Engineer: This site on a RidA family protein is mostly helical, with greasy side chains beside charged ones. How does a nanobody cover the former while giving the latter polar partners?

Target: MRANPSGVWQPKVRGFNMAAIQPTGHVVHFTGQVAWDENETIVGLGDIEAQTRQCFVNIGHILTALGGRMEDIVSITTYYTHRTQLPAIQKVRTAFLKADAAPVSTSVMVAGLGHPDFLVELTPIAVIPEDRFRAPESPS

Starting nanobody: EVQLQASGGGLVQAGGSLRLSCAASRSLSDFIAMGWYRQAPGKQRELVASIFRNGNTIYPDSVKGRFAISRDNAENTVYLQMNSLKPEDTAVYYCNTLDEDVREFWGQGTQVTVSS

The predicted pose of the binder on its target:
């Protein structure tokens, strides 16, 4: 459940809500997602929108493996490398995150990420309800 | 399961145009995103266009202004209009969709060859 009380600035159409009331379930902490595919190949070199899209694809793979959905994300921290990138990141995230289920958000411009080709990194936290949660397979 | 059939590739002279089609076995309303990727021999696969359910589009700078992605919900088909083609656009083109759980589905490739 999300909340946007009066007396505080409002999220408009930016892909987040002011507060998230965490449901009961399994709390999943994510490694920050960058625009690598499964082969550690950059998807969208120099392209902030394509890189943001790939970050969400990666997040989706992790969620699917555990029985989660995008609506289970309660928080995203966004790291980006250039001041002008944030509107483009927001444009992409509104396509993946429904307004009424969108997470809380912190966005921070940083001097750099783990590789010079990374323009954006997304670190979500999700809570997967017990009735959908799938325990991970043993490492093989 | 989702089946995607890509078509419309071929040989074209530089400066020419092609339109690629990707027919889906399900309603396009089942997908949050649809897109086109390309891969040239010895190169990494790259996203060249995506269209989201809400109508937003993304394009890399290398194709922006030359390529246009669109969809026909009645025909369950996604299109890539490629104009002002260059030899560096030569690649196998793949369509891709993401469902509501962000699961990826891929079509078979269609070859595009741009001669100088």

Analyst: It faces the target's nonpolar V57, M70 and F96, with R53 and K91 nearby. All structures and outcomes here come from computation, not experiment. Numbering is sequential along each chain, not an antibody scheme. Mutated positions are the binder's, and the residues they contact are the target's.

Engineer: The first round makes S to K at position 50, I to V at position 58, N to Q at position 96 and R to Y at position 103.

Analyst: S50 hydrogen-bonds to R53, I58 lies against E49, A50 and R53, N96 grazes R53, and R103 touches T64. The variant is far inferior by the score, with no reliable pose. Lysine may repel the target's arginine.

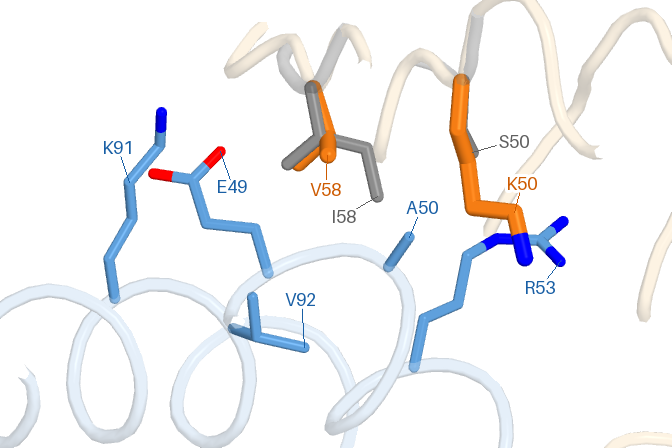
Mutations to V58 and K50, overlaid on the parent's pose near target E49 and R53, with old side chains gray, new ones orange and target residues blue. Each close-up shows one of several predicted models, with close polar atoms joined by dashes; the text follows the consensus of the predictions, so the two can differ.

Engineer: What about I to M at position 32, N to Y at position 96 and E to Q at position 100?

Analyst: I32 rests on target F96, binder N96 skims R53, and E100 pairs with K98. The set is predicted to be strongly deleterious, and docking becomes uncertain. Glutamine cannot keep that salt bridge, which may contribute.

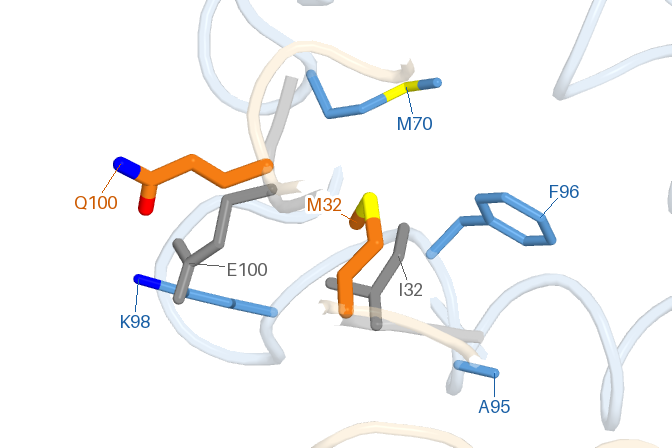
Mutations to M32 and Q100, with target F96 and K98.

Engineer: And I to A at position 32, S to M at position 50 and T to F at position 57?

Analyst: I32 meets F96, S50 meets R53, and T57's backbone bonds to K91. This is much inferior by the score, without a credible placement. Alanine probably covers F96 poorly, and methionine lacks serine's hydroxyl.

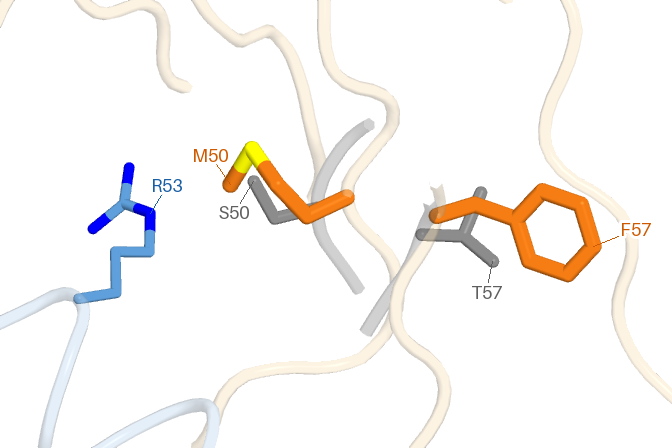
Mutations to F57 and M50, with target R53.

Engineer: Next come N to T at position 54, Y to F at position 59, L to F at position 98 and E to N at position 104.

Analyst: N54 brushes T94 and A95, and Y59 brushes D47. L98 contacts V57 and F96, while E104 touches V57 and bonds to H61. The predicted effect is severely deleterious. No dependable complex emerges; perhaps a rigid ring at 98 crowds the patch.

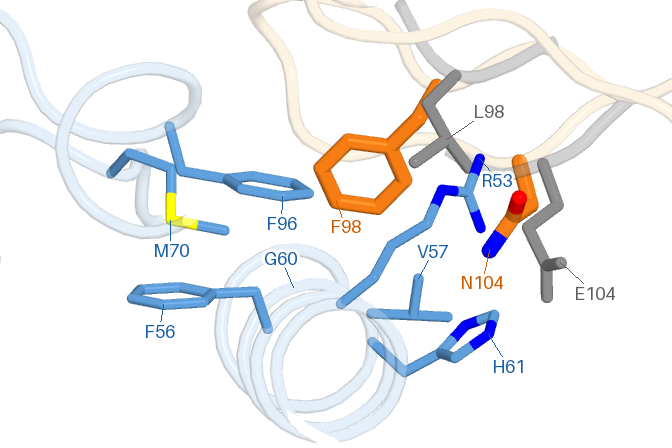
Mutations to F98 and N104, with target V57, H61 and F96.

Engineer: Within CDR3, how about L to E at position 98, D to L at position 101 and V to L at position 102?

Analyst: L98 and V102 share V57 and F96, V102 also reaches G60 and M70, and D101's backbone bonds to T64. The variant is far inferior by the score, its pose unresolved. Burying a carboxylate among greasy residues is probably costly.

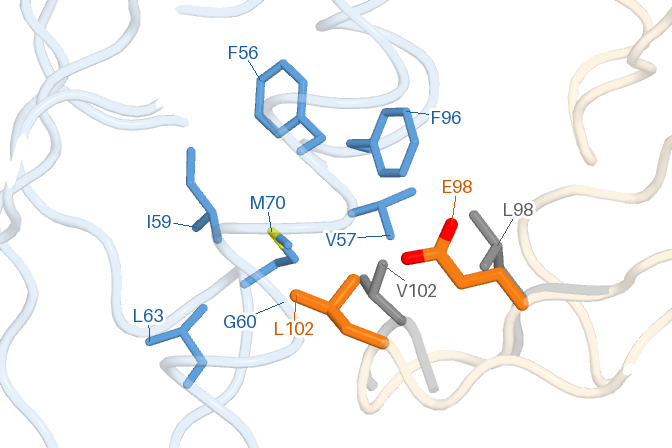
Mutations to L102 and E98, overlaid on the parent's pose near target V57, M70 and F96.

Engineer: Take S to G at position 50, N to V at position 54 and R to H at position 103.

Analyst: The originals bond to R53, graze T94 and A95, and touch T64, respectively. Together the mutations are predicted to be deleterious. H103 adds a hydrogen bond to T64, but G50 and V54 make no lasting contact, and binder F52 leaves R53. Weaker support for that arginine may outweigh the gain.

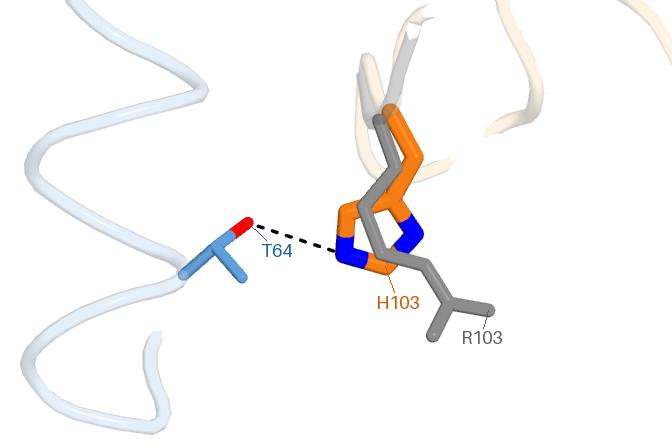
The mutation to H103, with target T64.

Engineer: Consider I to W at position 32, M to W at position 34, S to D at position 50 and N to W at position 54.

Analyst: I32 sits on F96 and S50 bonds to R53, with M34 just reaching R53 and N54 skimming T94 and A95. The result is greatly inferior by the score, with no trustworthy pose. Three tryptophans together may be too bulky.

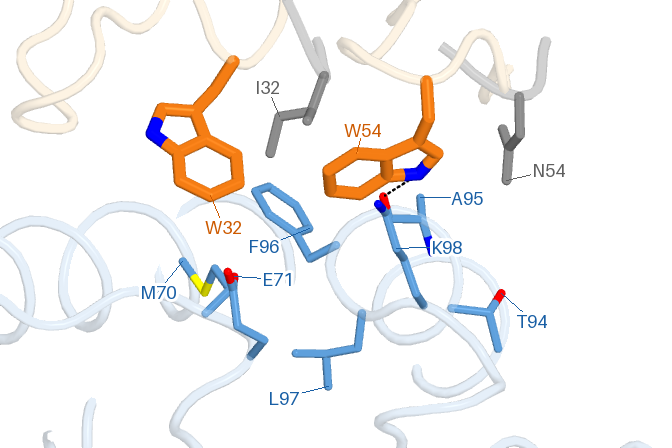
Mutations to W32 and W54, with target M70, A95 and F96.

Engineer: Then I to R at position 32, S to F at position 50 and N to F at position 96?

Analyst: I32 covers target F96, while binder S50 and, loosely, N96 adjoin R53. This is predicted to be highly deleterious, leaving the placement uncertain. Putting charge by the ring and rings by the charge plausibly mismatches both.

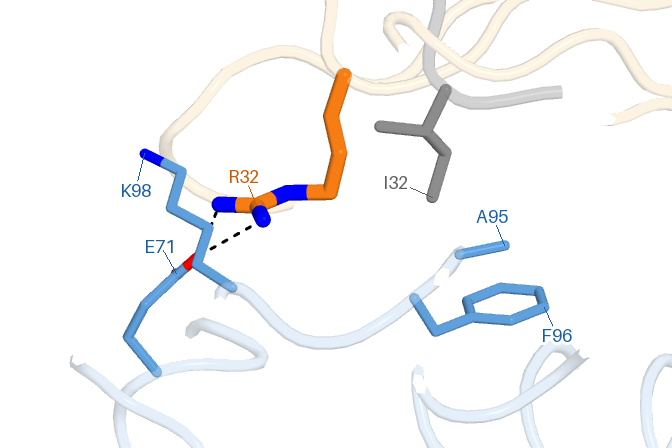
The mutation to R32, with target E71, F96 and K98.

Engineer: In CDR2, what of S to A at position 50, N to Y at position 54 and N to A at position 56?

Analyst: S50 bonds to R53, N54 grazes T94 and A95, and N56 leans on K91. By the score it is far inferior, with no settled pose. Even small alanine appears in a losing set, suggesting serine's hydroxyl matters, though no round isolates it.

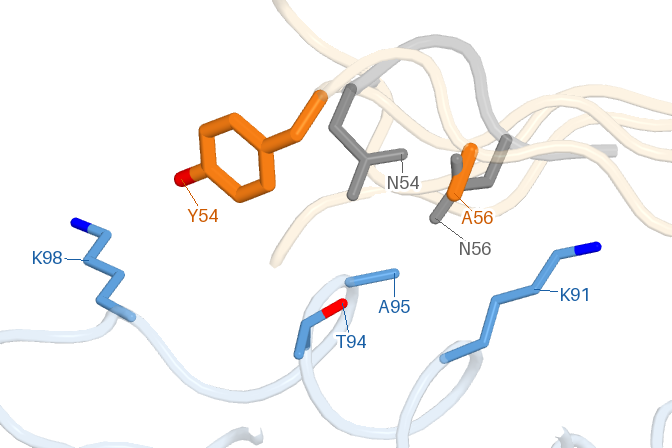
Mutations to Y54 and A56, with target K91 and A95.

Engineer: Now I to L at position 32, N to T at position 56 and D to L at position 101.

Analyst: Beforehand, these touch F96, touch K91 and bond through the backbone to T64. The combination is predicted to be beneficial and becomes the parent. Those contacts persist, L101 reaches R69, and binder N54 settles against A95. Extra packing may explain it, but the credit is shared.

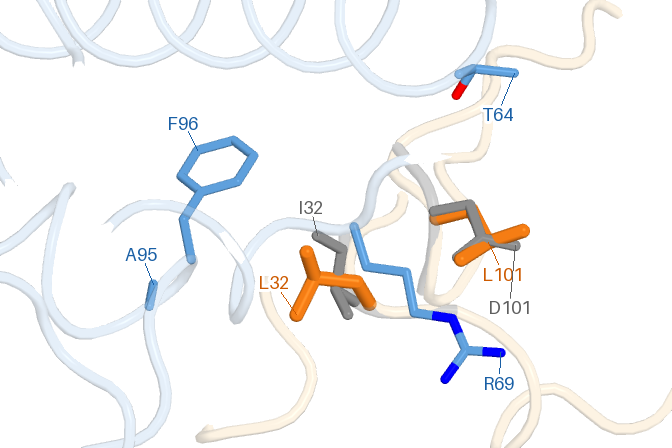
Mutations to L101 and L32, with target T64, R69 and F96.

Engineer: From there, L to I at position 32, T to Y at position 56 and E to I at position 104?

Analyst: L32 meets F96, T56 meets K91, and E104 meets V57 and H61. The prediction is strongly deleterious, with no convincing complex. Isoleucine at 32 docks in the starting design, so suspicion falls more on the other two.

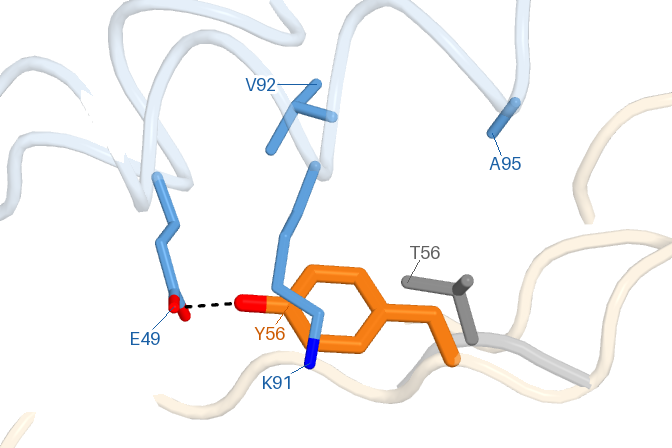
The mutation to Y56, with target E49, K91 and A95.

Engineer: Suppose L to I at position 32, Y to H at position 59, R to K at position 103 and E to D at position 104.

Analyst: L32 contacts F96, Y59 skims D47 and E49, R103 touches T64, and E104 engages V57 and H61. This is far inferior by the score. I32 keeps F96 and H59 skims E49, but K103 loses T64 and D104 merely grazes H61. Binder L98 leaves V57 and F96, and L101 leaves R69, so the shorter side chains may unseat CDR3.

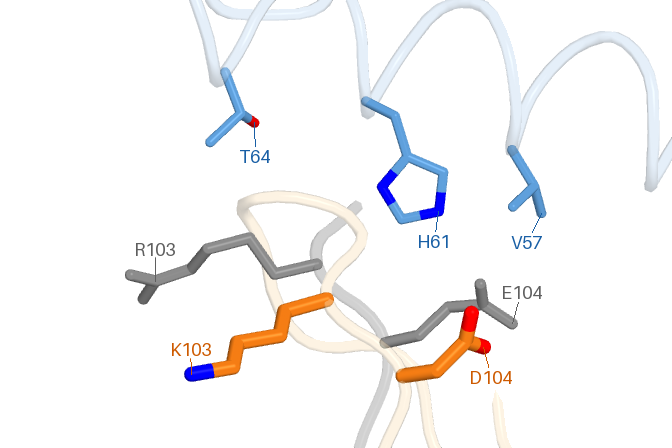
Mutations to D104 and K103, with target V57, H61 and T64.

Engineer: How about F to L at position 52, T to Q at position 56, R to A at position 103 and E to D at position 104?

Analyst: F52 spans R53, A95 and F96, while the others touch K91, T64, and V57 with H61, respectively. A large deleterious effect is predicted, and the pose is doubtful. Leucine may not bridge the charged and greasy surfaces as a ring does.

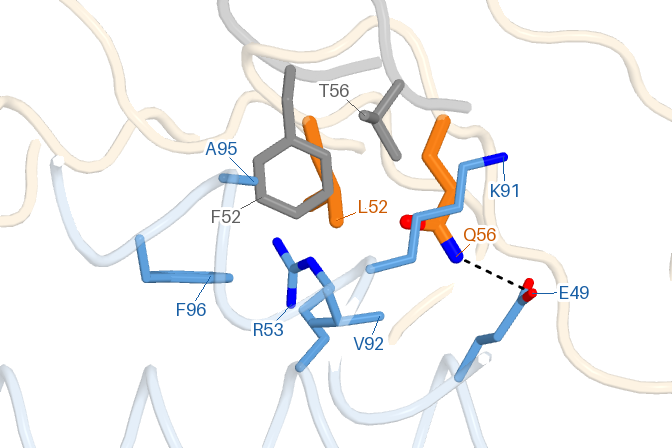
Mutations to L52 and Q56, with target R53, K91 and F96.

Engineer: And T to V at position 57, Y to R at position 59, N to I at position 96 and L to I at position 98?

Analyst: T57's backbone bonds to K91, Y59 brushes D47 and E49, binder N96 brushes R53, and L98 covers target V57 and F96. The variant is inferior by the score. The backbone bond survives, but I98 loses V57. Binder E104 trades H61 for a salt bridge to R53, binder R45 pairs with D37, and binder Y37 touches V43. These gains apparently cannot offset poorer coverage of the patch.

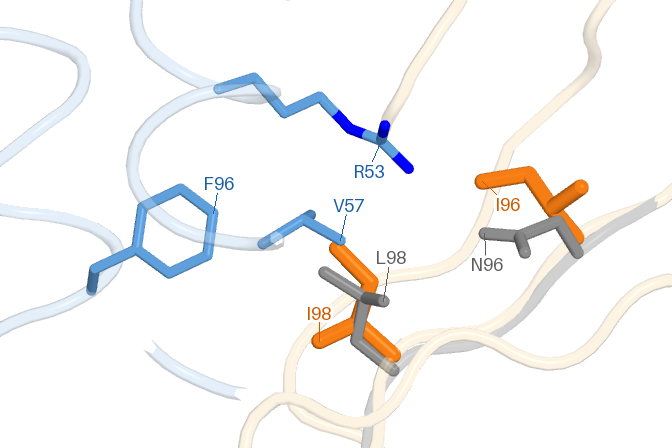
Mutations to I98 and I96, with target R53, V57 and F96.

Engineer: Next are A to R at position 33, I to F at position 58 and Y to F at position 59.

Analyst: A33 grazes R53, I58 lies on E49 and R53, and Y59 skims D47 and E49. They are predicted to be very deleterious, with no reliable docking. Added charge and bulk may disturb the target's R53.

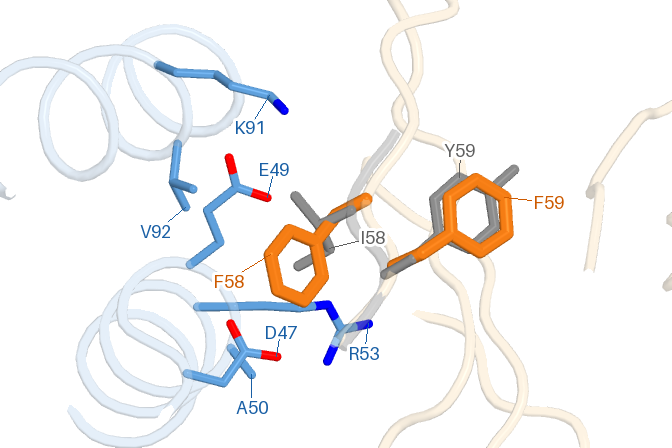
Mutations to F58 and F59, overlaid on the parent's pose near target D47, E49 and R53.

Engineer: What about F to L at position 31, L to W at position 32, T to I at position 57 and E to Q at position 104?

Analyst: F31 has no lasting contact, L32 touches F96, T57's backbone bonds to K91, and E104 meets V57 and H61. This set is superior by the score and becomes the parent. W32 covers M70 and F96 and bonds to A95's backbone, as a broad indole with an NH can. L31 stays uninvolved, I57 keeps its bond, and Q104 retains only V57. Binder T56 gains A95 and L98 gains R53, which binder L47 releases. Tryptophan plausibly contributes, though its earlier failure in other company shows it is no guarantee.

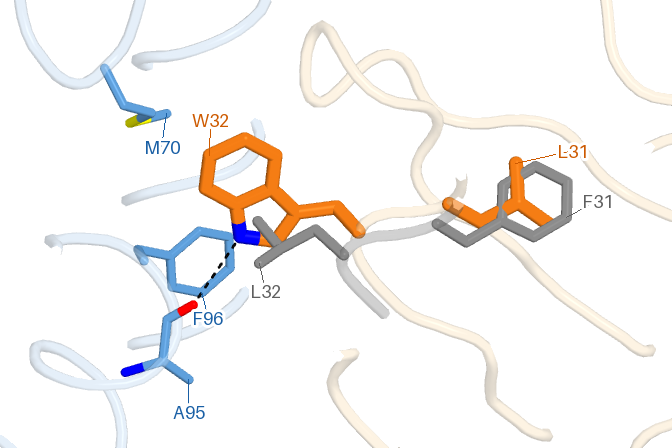
Mutations to W32 and L31, with target M70, A95 and F96.

Engineer: Take W to I at position 32, I to T at position 57, L to D at position 101 and Q to E at position 104.

Analyst: W32 engages M70, A95 and F96, the backbones at 57 and 101 bond to K91 and T64, and Q104 touches V57. These reversions are predicted to be deleterious. Both backbone bonds persist and E104 regains H61, but I32 reaches only F96, and binder T56 loses A95. Reduced coverage is the likely cost.

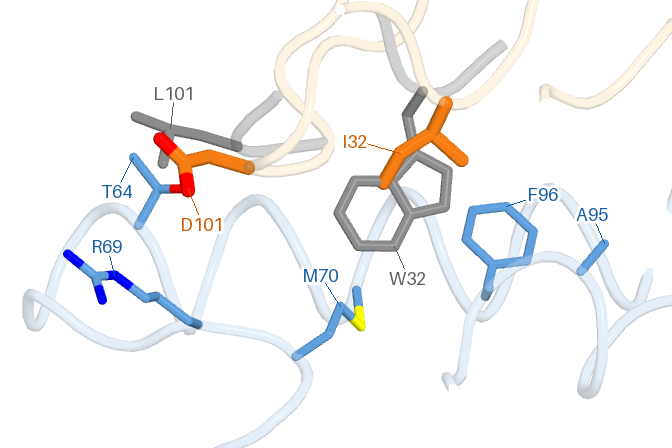
Mutations to I32 and D101, with target T64, M70 and F96.

Engineer: Which design is best overall?

Analyst: The one carrying L31, W32, T56, I57, L101 and Q104. It is far superior to the start by the score, with a confidently predicted interface.

Final nanobody: EVQLQASGGGLVQAGGSLRLSCAASRSLSDLWAMGWYRQAPGKQRELVASIFRNGTIIYPDSVKGRFAISRDNAENTVYLQMNSLKPEDTAVYYCNTLDELVRQFWGQGTQVTVSS

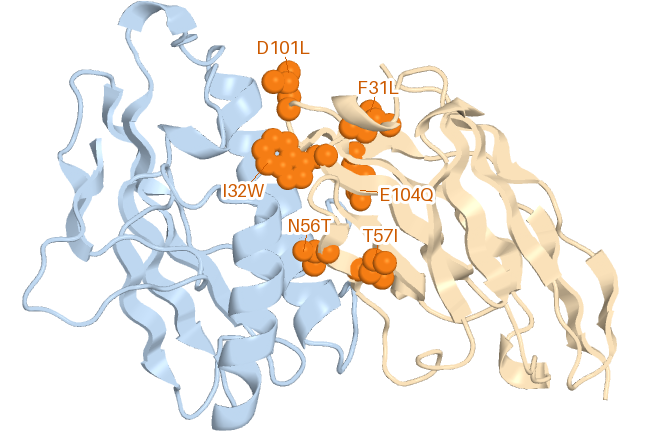
The final complex, with the target pale blue, the binder pale orange and side chains that differ from the start as orange spheres.

Engineer: So what does this target want?

Analyst: The predictions favor nonpolar cover for its V57, M70 and F96, supplied by binder W32, F52, L98 and V102. Around its R53, they favor hydrogen bonds from binder Y37, S50 and N96, with I58 alongside. Binder positions 57 and 101 hold K91 and T64 through the backbone and accept aliphatic side chains, while T56, R103 and Q104 add packing. They disfavor replacing S50, crowding R53, placing charge on the greasy patch or shortening 103 and 104, although each lesson rests on grouped mutations.